The target is an acyl carrier protein: MFRLAVRSARVQMARAPVAAAIVRAPVRFYAVAPITKEEVTSRAFEALKTVAALQESKLTLEANFQKDLGLDSLDTVEALVALEEEFDLEIPDKISDEIKTVGEAVDYIYEEERKL

The starting binder is a nanobody, numbered sequentially along its chain: QLQLVESGGGLVQPGGSLRLSCEASGFTFRLAIMGWYRQAPGKQRELVAFIKRSGRADYADSVKGRFTISRDNAKNTVYLQMNSLRPEDTAIYYCATSLRGRARLTEEDAYWGKGTPVTVSS

Here is the predicted structure of the unmutated complex.
């Protein structure tokens, strides 16, 4: 069930509904806006900056991890792991071997995020 | 060959503390998700805590505020600091890592150490 909602439900059940605010604001808060590619890109760049080898790099969607950003194979794996952690997803090894640019990683993540 | 070796378990009184260690080898430790499971006699194994590559950690509700997971990548070691121990914390504690993913640690995909026993009793 909704574990946060259950704990919040105890608090929520203790109060009378404020119809106007609850009808519009809470329902709107609970509506999940579709994730945009721009949001995925922004979050991906922030996640990639947590990789030590990328902290000072200029990130663009066109940048190749190895050729442009200078990562070795292990640092490239770390970059993809940082993205997996940020988006709470797993990139299959076969796909990871095929991803060469930041944009390719973002494209894969965006498509995975849209499936749910 | 993948190895996880736990240590630091023992007998402790309620309210006491223990620090568990798990030394890992056979994989790139600094990129791995690491965690601790525990199993009390007659019970199912349960996730206690995990720590991602980034250092972000998550805890079972029953141990939040009392247990702290940490990692030392230079030593390929993950720790579980257990404070304010209770009799219900008595279990065999297993170090674990994921065989499939780095973002989540699930029992289905976990590789386990041999375990280290912890007994909390007067």
């Amino acid at each position: 069930m909704f574990r946060l909602a259950v704990r919040s439900a105890r608090v929520q059940m203790a109060r009378a509904p404020v119809a106007a605010a609850i009808v519009r604001a809470p329902v709107r808060f609970y509506a999940v806006a579709p994730i945009t590619k721009e949001e995925v890109t922004s979050r991906a760049f922030e996640a990639l900056k947590t990789v030590a080898a990328l902290q000072e790099s200029k990130l663009t969607l066109e940048a190749n991890f190895q050729k442009d950003l200078g990562l070795d194979s292990l640092d490239t794996v770390e970059a993809l792991v940082a993205l997996e952690e940020e988006f709470d997803l797993e990139i299959p090894d076969k796909i990871s071997d095929e991803i060469k640019t930041v944009g390719e990683a973002v494209d894969y993540i965006y498509e995975e995020e849209r499936k749910l | 060959q993948l190895q996880l070796v736990e240590s630091g378990g023992g007998l402790v009184q309620p309210g006491g503390s223990l620090r568990l260690s798990c030394e890992a080898s056979g994989f790139t430790f600094r990129l791995a998700i690491m965690g601790w499971y525990r199993q009390a006699p007659g019970k199912q194994r349960e996730l206690v805590a995990f720590i991602k590559r980034s250092g972000r950690a998550d805890y079972a509700d029953s141990v939040k505020g009392r247990f702290t997971i940490s990692r030392d990548n230079a030593k390929n070691t993950v720790y579980l600091q257990m404070n304010s121990l209770r009799p219900e914390d008595t279990a065999i504690y297993y170090c674990a890592t994921s065989l499939r993913g780095r973002a989540r640690l699930t029992e289905e995909d976990a590789y386990w150490g041999k375990g280290t026993p912890v007994t909390v009793s007067s």

All structures and binding effects described here are computational predictions, with no experimental measurements behind them.

Do S54G and R104Q together affect how the nanobody binds the target? They seem to: predicted binding weakens sharply. In the starting design, the binder's Ser54 in CDR2 hydrogen-bonds to target Glu85, while Arg104 in CDR3 forms a salt bridge with target Asp88 and a hydrogen bond to its backbone. Glycine removes the hydroxyl, glutamine removes the charge, and the candidate has no reliable docked position. Either substitution could be responsible, and neither is kept.

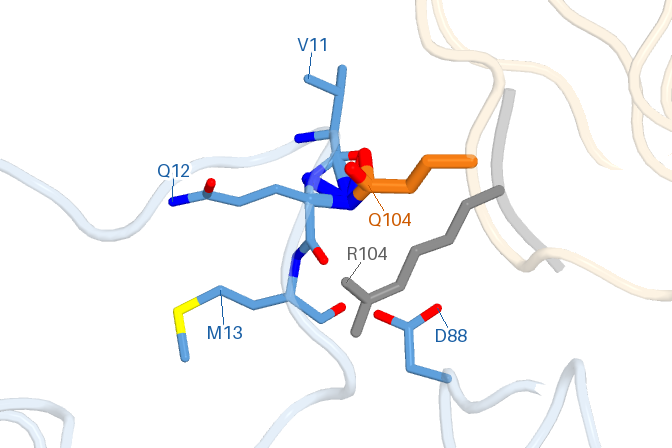
R104Q with target Val11, Gln12, Met13 and Asp88, showing the old side chain in gray, the new one in orange and target residues in blue. Throughout, dashed lines are the polar contacts of just the one model drawn; some don't hold up in repeat predictions, and the text doesn't count them.

Does R56S reduce the binder's affinity for the target? Yes, predicted affinity falls steeply, so the substitution is dropped. The binder's Arg56 in CDR2 only grazes target Glu85, yet with serine the binding mode becomes uncertain. So slight a contact does not explain the loss, though longer-range attraction to the acidic surface may matter.

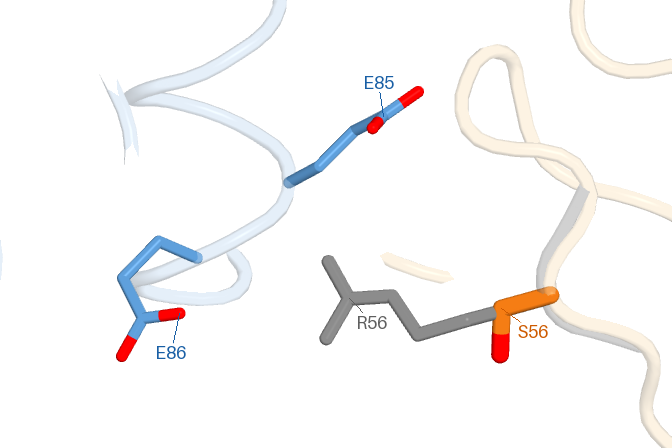
R56S overlaid on the earlier pose, with target Glu85 and Glu86.

Should R30Y go into an affinity-maturation round? No, it is predicted to undermine binding badly. The binder's Arg30 in CDR1 rests against target Leu74 and forms salt bridges with target Asp75 and Glu78. Tyrosine could offer a nonpolar face to the leucine but has no positive charge for the acids, which may be why this candidate cannot be placed with confidence.

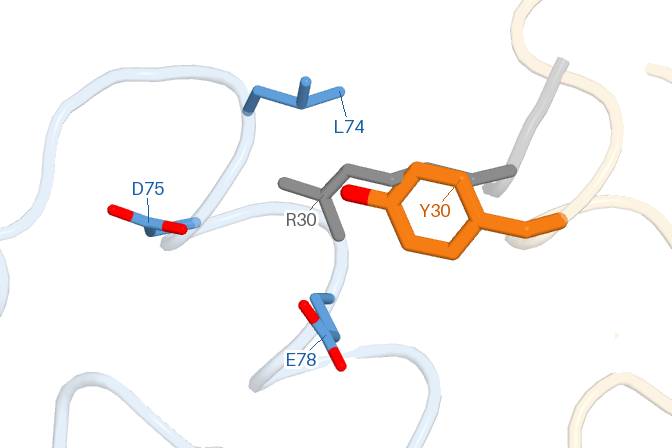
R30Y with target Leu74, Asp75 and Glu78.

Would R56D be a gain or a loss for binding? A large predicted loss, leaving the starting design as the running best. Aspartate puts a negative charge where the binder's arginine brushed target Glu85, and no dependable pose emerges. Repulsion is plausible, but neutral serine also fares badly, so the missing arginine is the simpler inference.

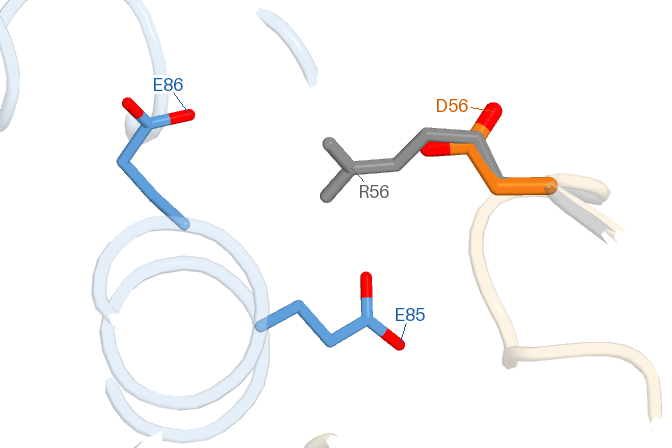
R56D overlaid on the earlier pose, with target Glu85 and Glu86.

Does pairing R53G with S54D change binding? It seems to: modelled binding is far weaker, and the pair is set aside. The binder's Arg53 in CDR2 hydrogen-bonds to target Thr50, lies against Val81 and Ala82, and forms salt bridges with Glu78 and Glu85. Glycine removes that side chain, while aspartate replaces the serine that bonded to target Glu85 with a like charge. Either could account for the uncertain docking.

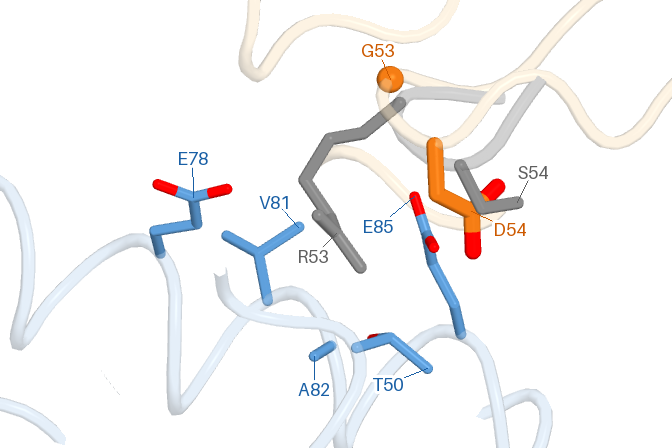
R53G and S54D overlaid on the earlier pose, with target Thr50, Glu78, Val81, Ala82 and Glu85.

Does R100L lower affinity? Yes, computed affinity drops a long way, and the arginine stays. The binder's Arg100 in CDR3 makes only marginal contact with target Glu90, but the leucine candidate has no trustworthy pose. Direct contacts say little here; lost electrostatic attraction is one possible cause.

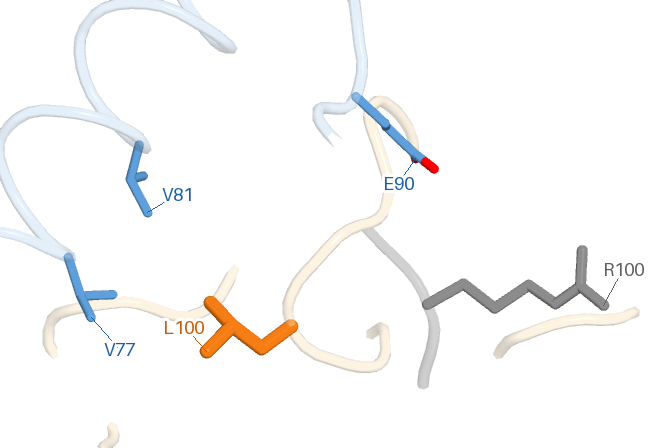
R100L overlaid on the earlier pose, with target Val77, Val81 and Glu90.

Should L31R and R102S be carried into affinity maturation? No, together they are predicted to weaken binding severely. The binder's Leu31 in CDR1 nestles against Leu74, Val77 and Glu78 on a target helix, and Arg102 in CDR3 leans on target Val81. The candidate brings a charge to a largely nonpolar patch and shortens the side chain beside the valine. Its placement is unresolved, and the two effects cannot be separated.

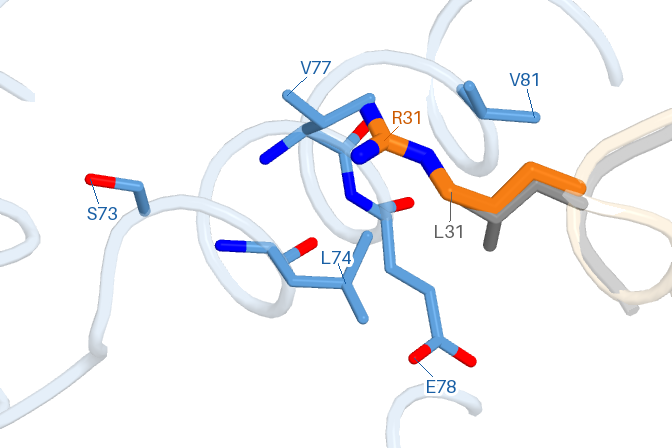
L31R overlaid on the earlier pose, with target Ser73, Leu74, Val77, Glu78 and Val81.

Would T28I be a gain or a loss? Neither: predicted binding is about the same, so threonine stays. The binder's Thr28 in CDR1 sits against target Leu74, whereas isoleucine only skims it, and binder Leu31 loses its contact with target Val77. A more hydrophobic side chain apparently adds little here without a closer fit.

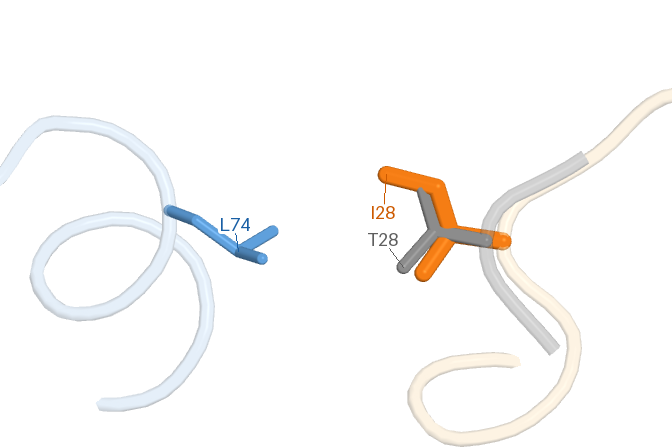
T28I with target Leu74.

Does R102L affect how the nanobody binds? It seems to: predicted binding improves, and this candidate becomes the running best. Leucine meets target Val81, as the CDR3 arginine did, and probably suits that nonpolar neighbor better than a charged group does. The pose also shifts, bringing binder Arg104 against target Leu89. Meanwhile binder Arg30 loses its salt bridge to target Asp75, Leu31 parts from target Val77, and Ser54 loses a backbone hydrogen bond with target Glu85. The contacts alone therefore do not fully explain the gain.

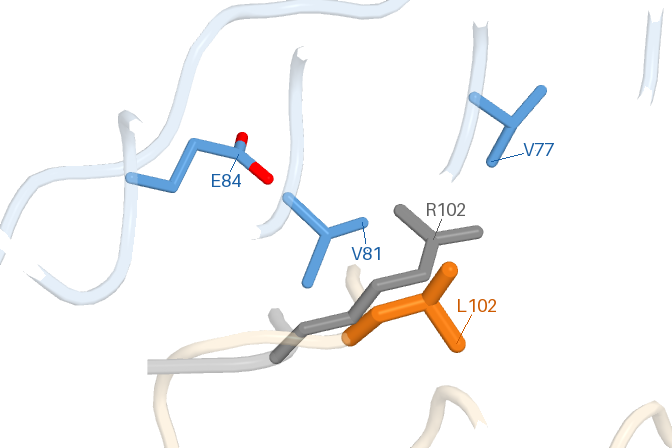
R102L with target Val77, Val81 and Glu84.

Does G101A reduce affinity? Yes, predicted affinity falls far below that of the running best, and glycine is retained. The binder's Gly101 in CDR3 hardly reaches target Glu90, yet adding a methyl group leaves no convincing pose. That contact offers no explanation, but the loop may need glycine's small size or backbone freedom.

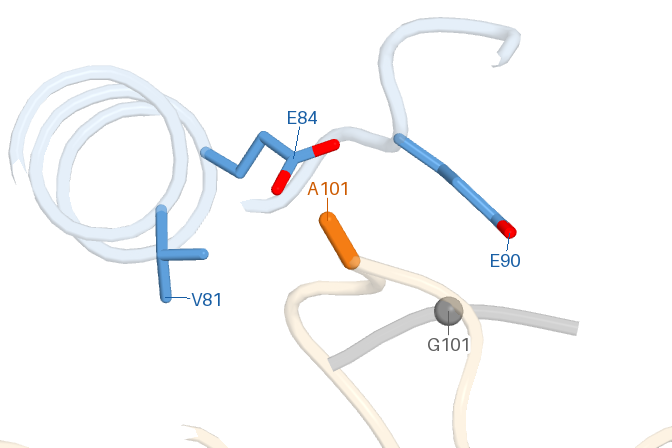
G101A overlaid on the earlier pose, with target Val81, Glu84 and Glu90.

Does A103I belong in an affinity-maturation round? It is optional, since predicted binding is essentially unchanged. The binder's Ala103 in CDR3 touches target Glu84 and Glu85, and isoleucine extends that reach to Asp88, Leu89 and Glu90 in the adjoining target loop. However, the pose moves and binder Arg104 loses contact with target Leu89, perhaps offsetting the added packing. The running best keeps its alanine.

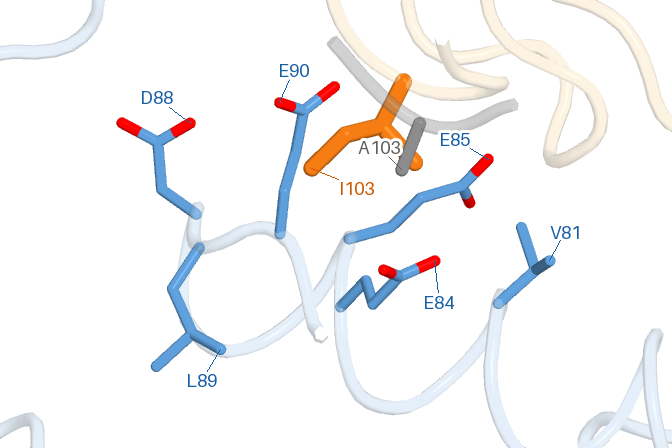
A103I with target Val81, Glu84, Glu85, Asp88, Leu89 and Glu90.

Would K52E be a gain or a loss for binding? A heavy predicted loss, so it is not adopted. The binder's Lys52 in CDR2 lies against target Glu85. Reversing its charge would put two carboxylates close together, a likely reason the candidate finds no well-defined binding position.

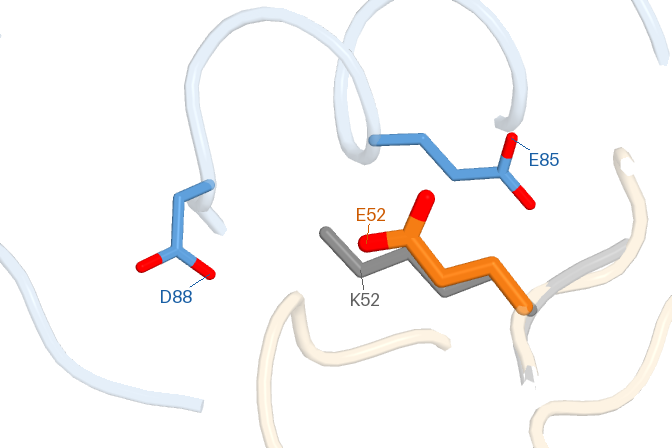
K52E overlaid on the earlier pose, with target Glu85 and Asp88.

Does R30H make a difference to binding? It seems to: modelled binding is much weaker, and the substitution is discarded. In the running best, binder Arg30 forms a salt bridge with target Glu78. Histidine is shorter and mostly uncharged at neutral pH, and the docking becomes unreliable. Together with the tyrosine result, this suggests that the position needs a long, positive side chain.

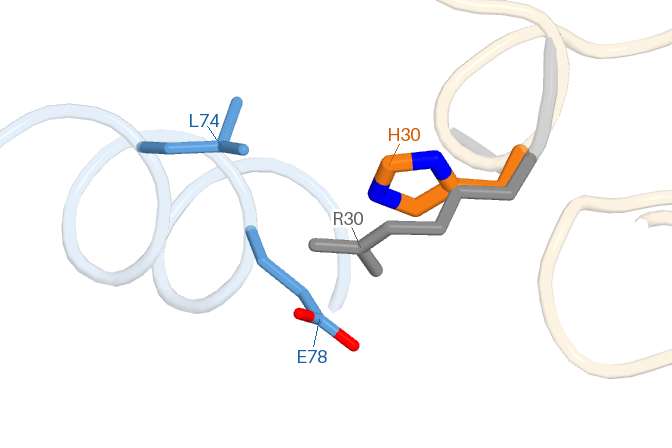
R30H overlaid on the earlier pose, with target Leu74 and Glu78.

Do L102Y and A103I together reduce affinity? No, predicted affinity rises greatly, and this candidate becomes the running best. The binder's Tyr102 covers target Val77 as well as the Val81 that leucine touched, while Ile103 again reaches beyond target Glu84 and Glu85 to Asp88, Leu89 and Glu90.

In the shifted pose, binder Thr28 meets target Leu74, Arg30 regains its salt bridge with target Asp75, and Arg104 gains one with target Glu90 while leaving Leu89. Binder Arg53 gives up its contact with target Ala82 and its backbone hydrogen bond with Glu85. Since A103I alone changes little, the broad tyrosine ring probably makes the difference, either by itself or in cooperation with the isoleucine.

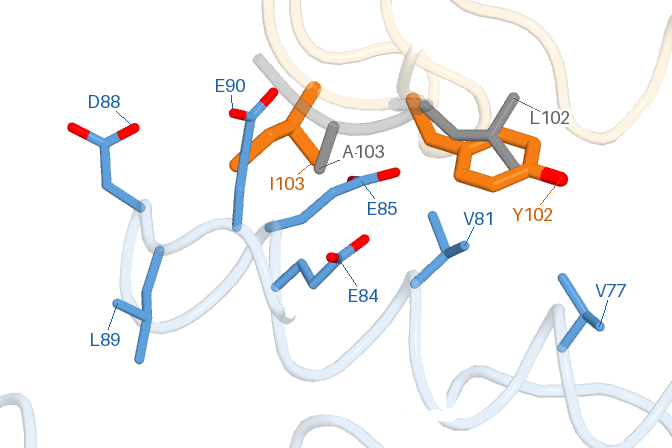
L102Y and A103I with target Val77, Val81, Glu84, Glu85, Asp88, Leu89 and Glu90.

Should A32G and I103A go into affinity maturation? No, the pair is expected to undermine binding substantially. Alanine at binder position 103 still touches target Glu84 and Glu85 but no longer reaches the loop. As the pose changes, binder Arg53 recovers contacts with target Thr50, Ala82 and Glu85, but Thr28 and Leu31 leave target Leu74, and Arg30 loses target Asp75.

This would fit Ile103 supporting Tyr102. However, although binder position 32 makes no stable target contact with either residue, glycine there could loosen CDR1, so neither substitution can take the blame alone.

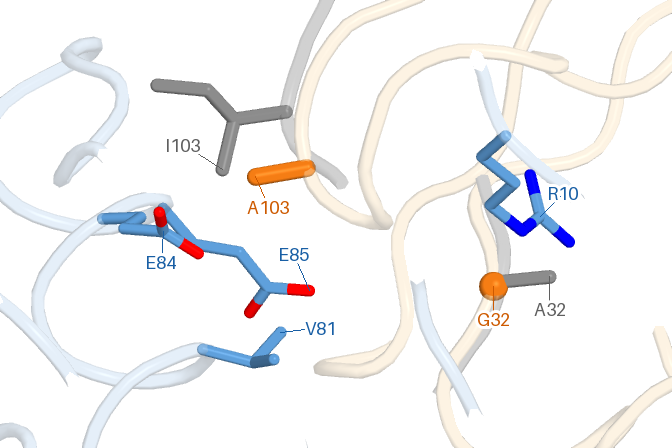
I103A and A32G, with the old binder overlaid on the new pose, alongside target Arg10, Val81, Glu84 and Glu85.

Would R53H be a gain or a loss? A large computed loss, and the running best stands. Histidine in this CDR2 position still touches target Val81, but it makes hydrogen bonds to target Glu78 and Glu85 where arginine made salt bridges. The pose shifts, and binder Leu31 loses target Leu74. Hydrogen bonding to the same partners appears to be a poor replacement for charge pairing.

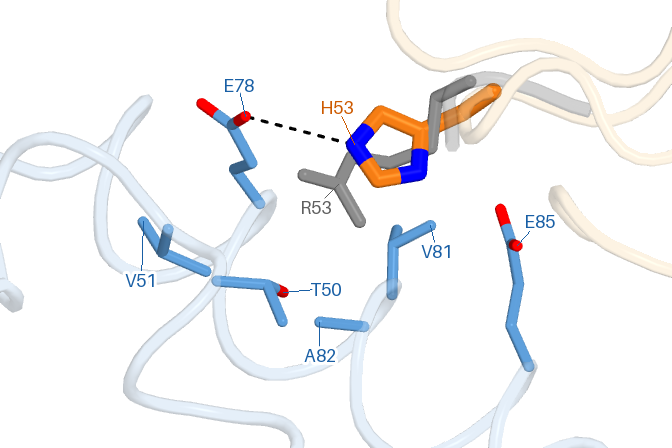
R53H with target Thr50, Val51, Glu78, Val81, Ala82 and Glu85.

Does R104I affect binding? It seems to: predicted binding weakens greatly, so arginine is kept. The binder's Arg104 forms salt bridges with target Asp88 and Glu90, lies along Glu90 and hydrogen-bonds to the Asp88 backbone. An isoleucine side chain can make none of those polar interactions, which probably explains why no credible pose remains.

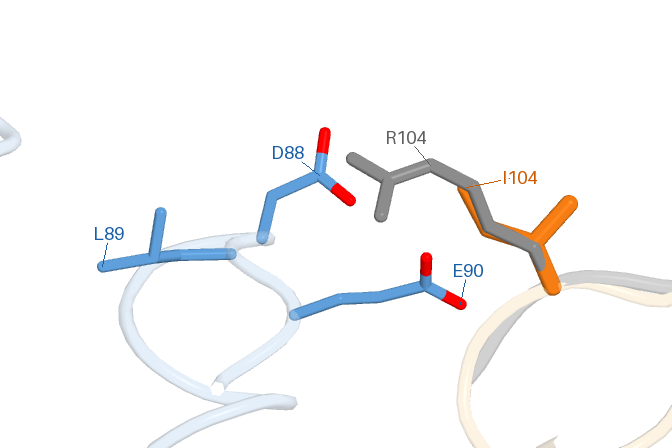
R104I overlaid on the earlier pose, with target Asp88, Leu89 and Glu90.

The best design overall carries R102Y and A103I relative to the start. It has a confidently modelled interface and is predicted to bind far better than the starting nanobody.

Its sequence is: QLQLVESGGGLVQPGGSLRLSCEASGFTFRLAIMGWYRQAPGKQRELVAFIKRSGRADYADSVKGRFTISRDNAKNTVYLQMNSLRPEDTAIYYCATSLRGYIRLTEEDAYWGKGTPVTVSS

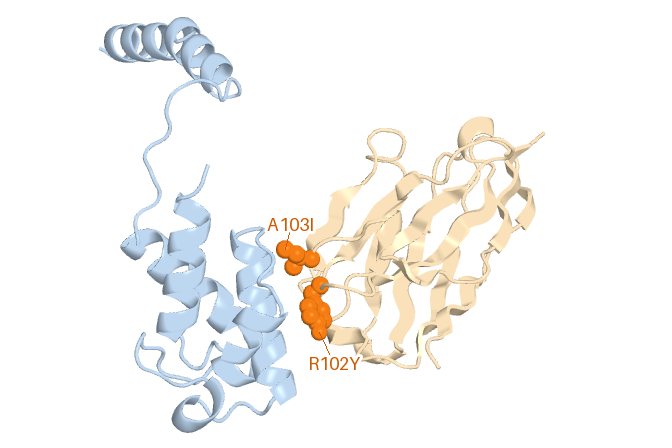
The whole final complex, with the target in pale blue, the binder in pale orange and the side chains that differ from the start as orange spheres.

Against this target, the predictions favor a binder that pairs positive charges with the acids of a helix and its adjoining loop while covering the nonpolar patch among them. Arginine is preferred at binder position 30 for target Asp75 and Glu78, at 53 for target Glu78 and Glu85, and at 104 for target Asp88 and Glu90. The binder's Lys52 and Ser54 also engage target Glu85.

For packing, the favored combination is an aromatic Tyr102 over target Val77 and Val81 with a bulky, nonpolar Ile103 reaching the target loop, while binder Thr28 and Leu31 cover target Leu74. Position 102 shows that an arginine can be worth replacing when its partner is nonpolar, even on an acidic surface.

The predictions argue against putting acidic residues in CDR2 near target Glu85 and against swapping the salt-bridging arginines for neutral residues, histidine included. They also favor leaving the binder's Arg56, Arg100 and Gly101 in place, however little those residues appear to touch the target.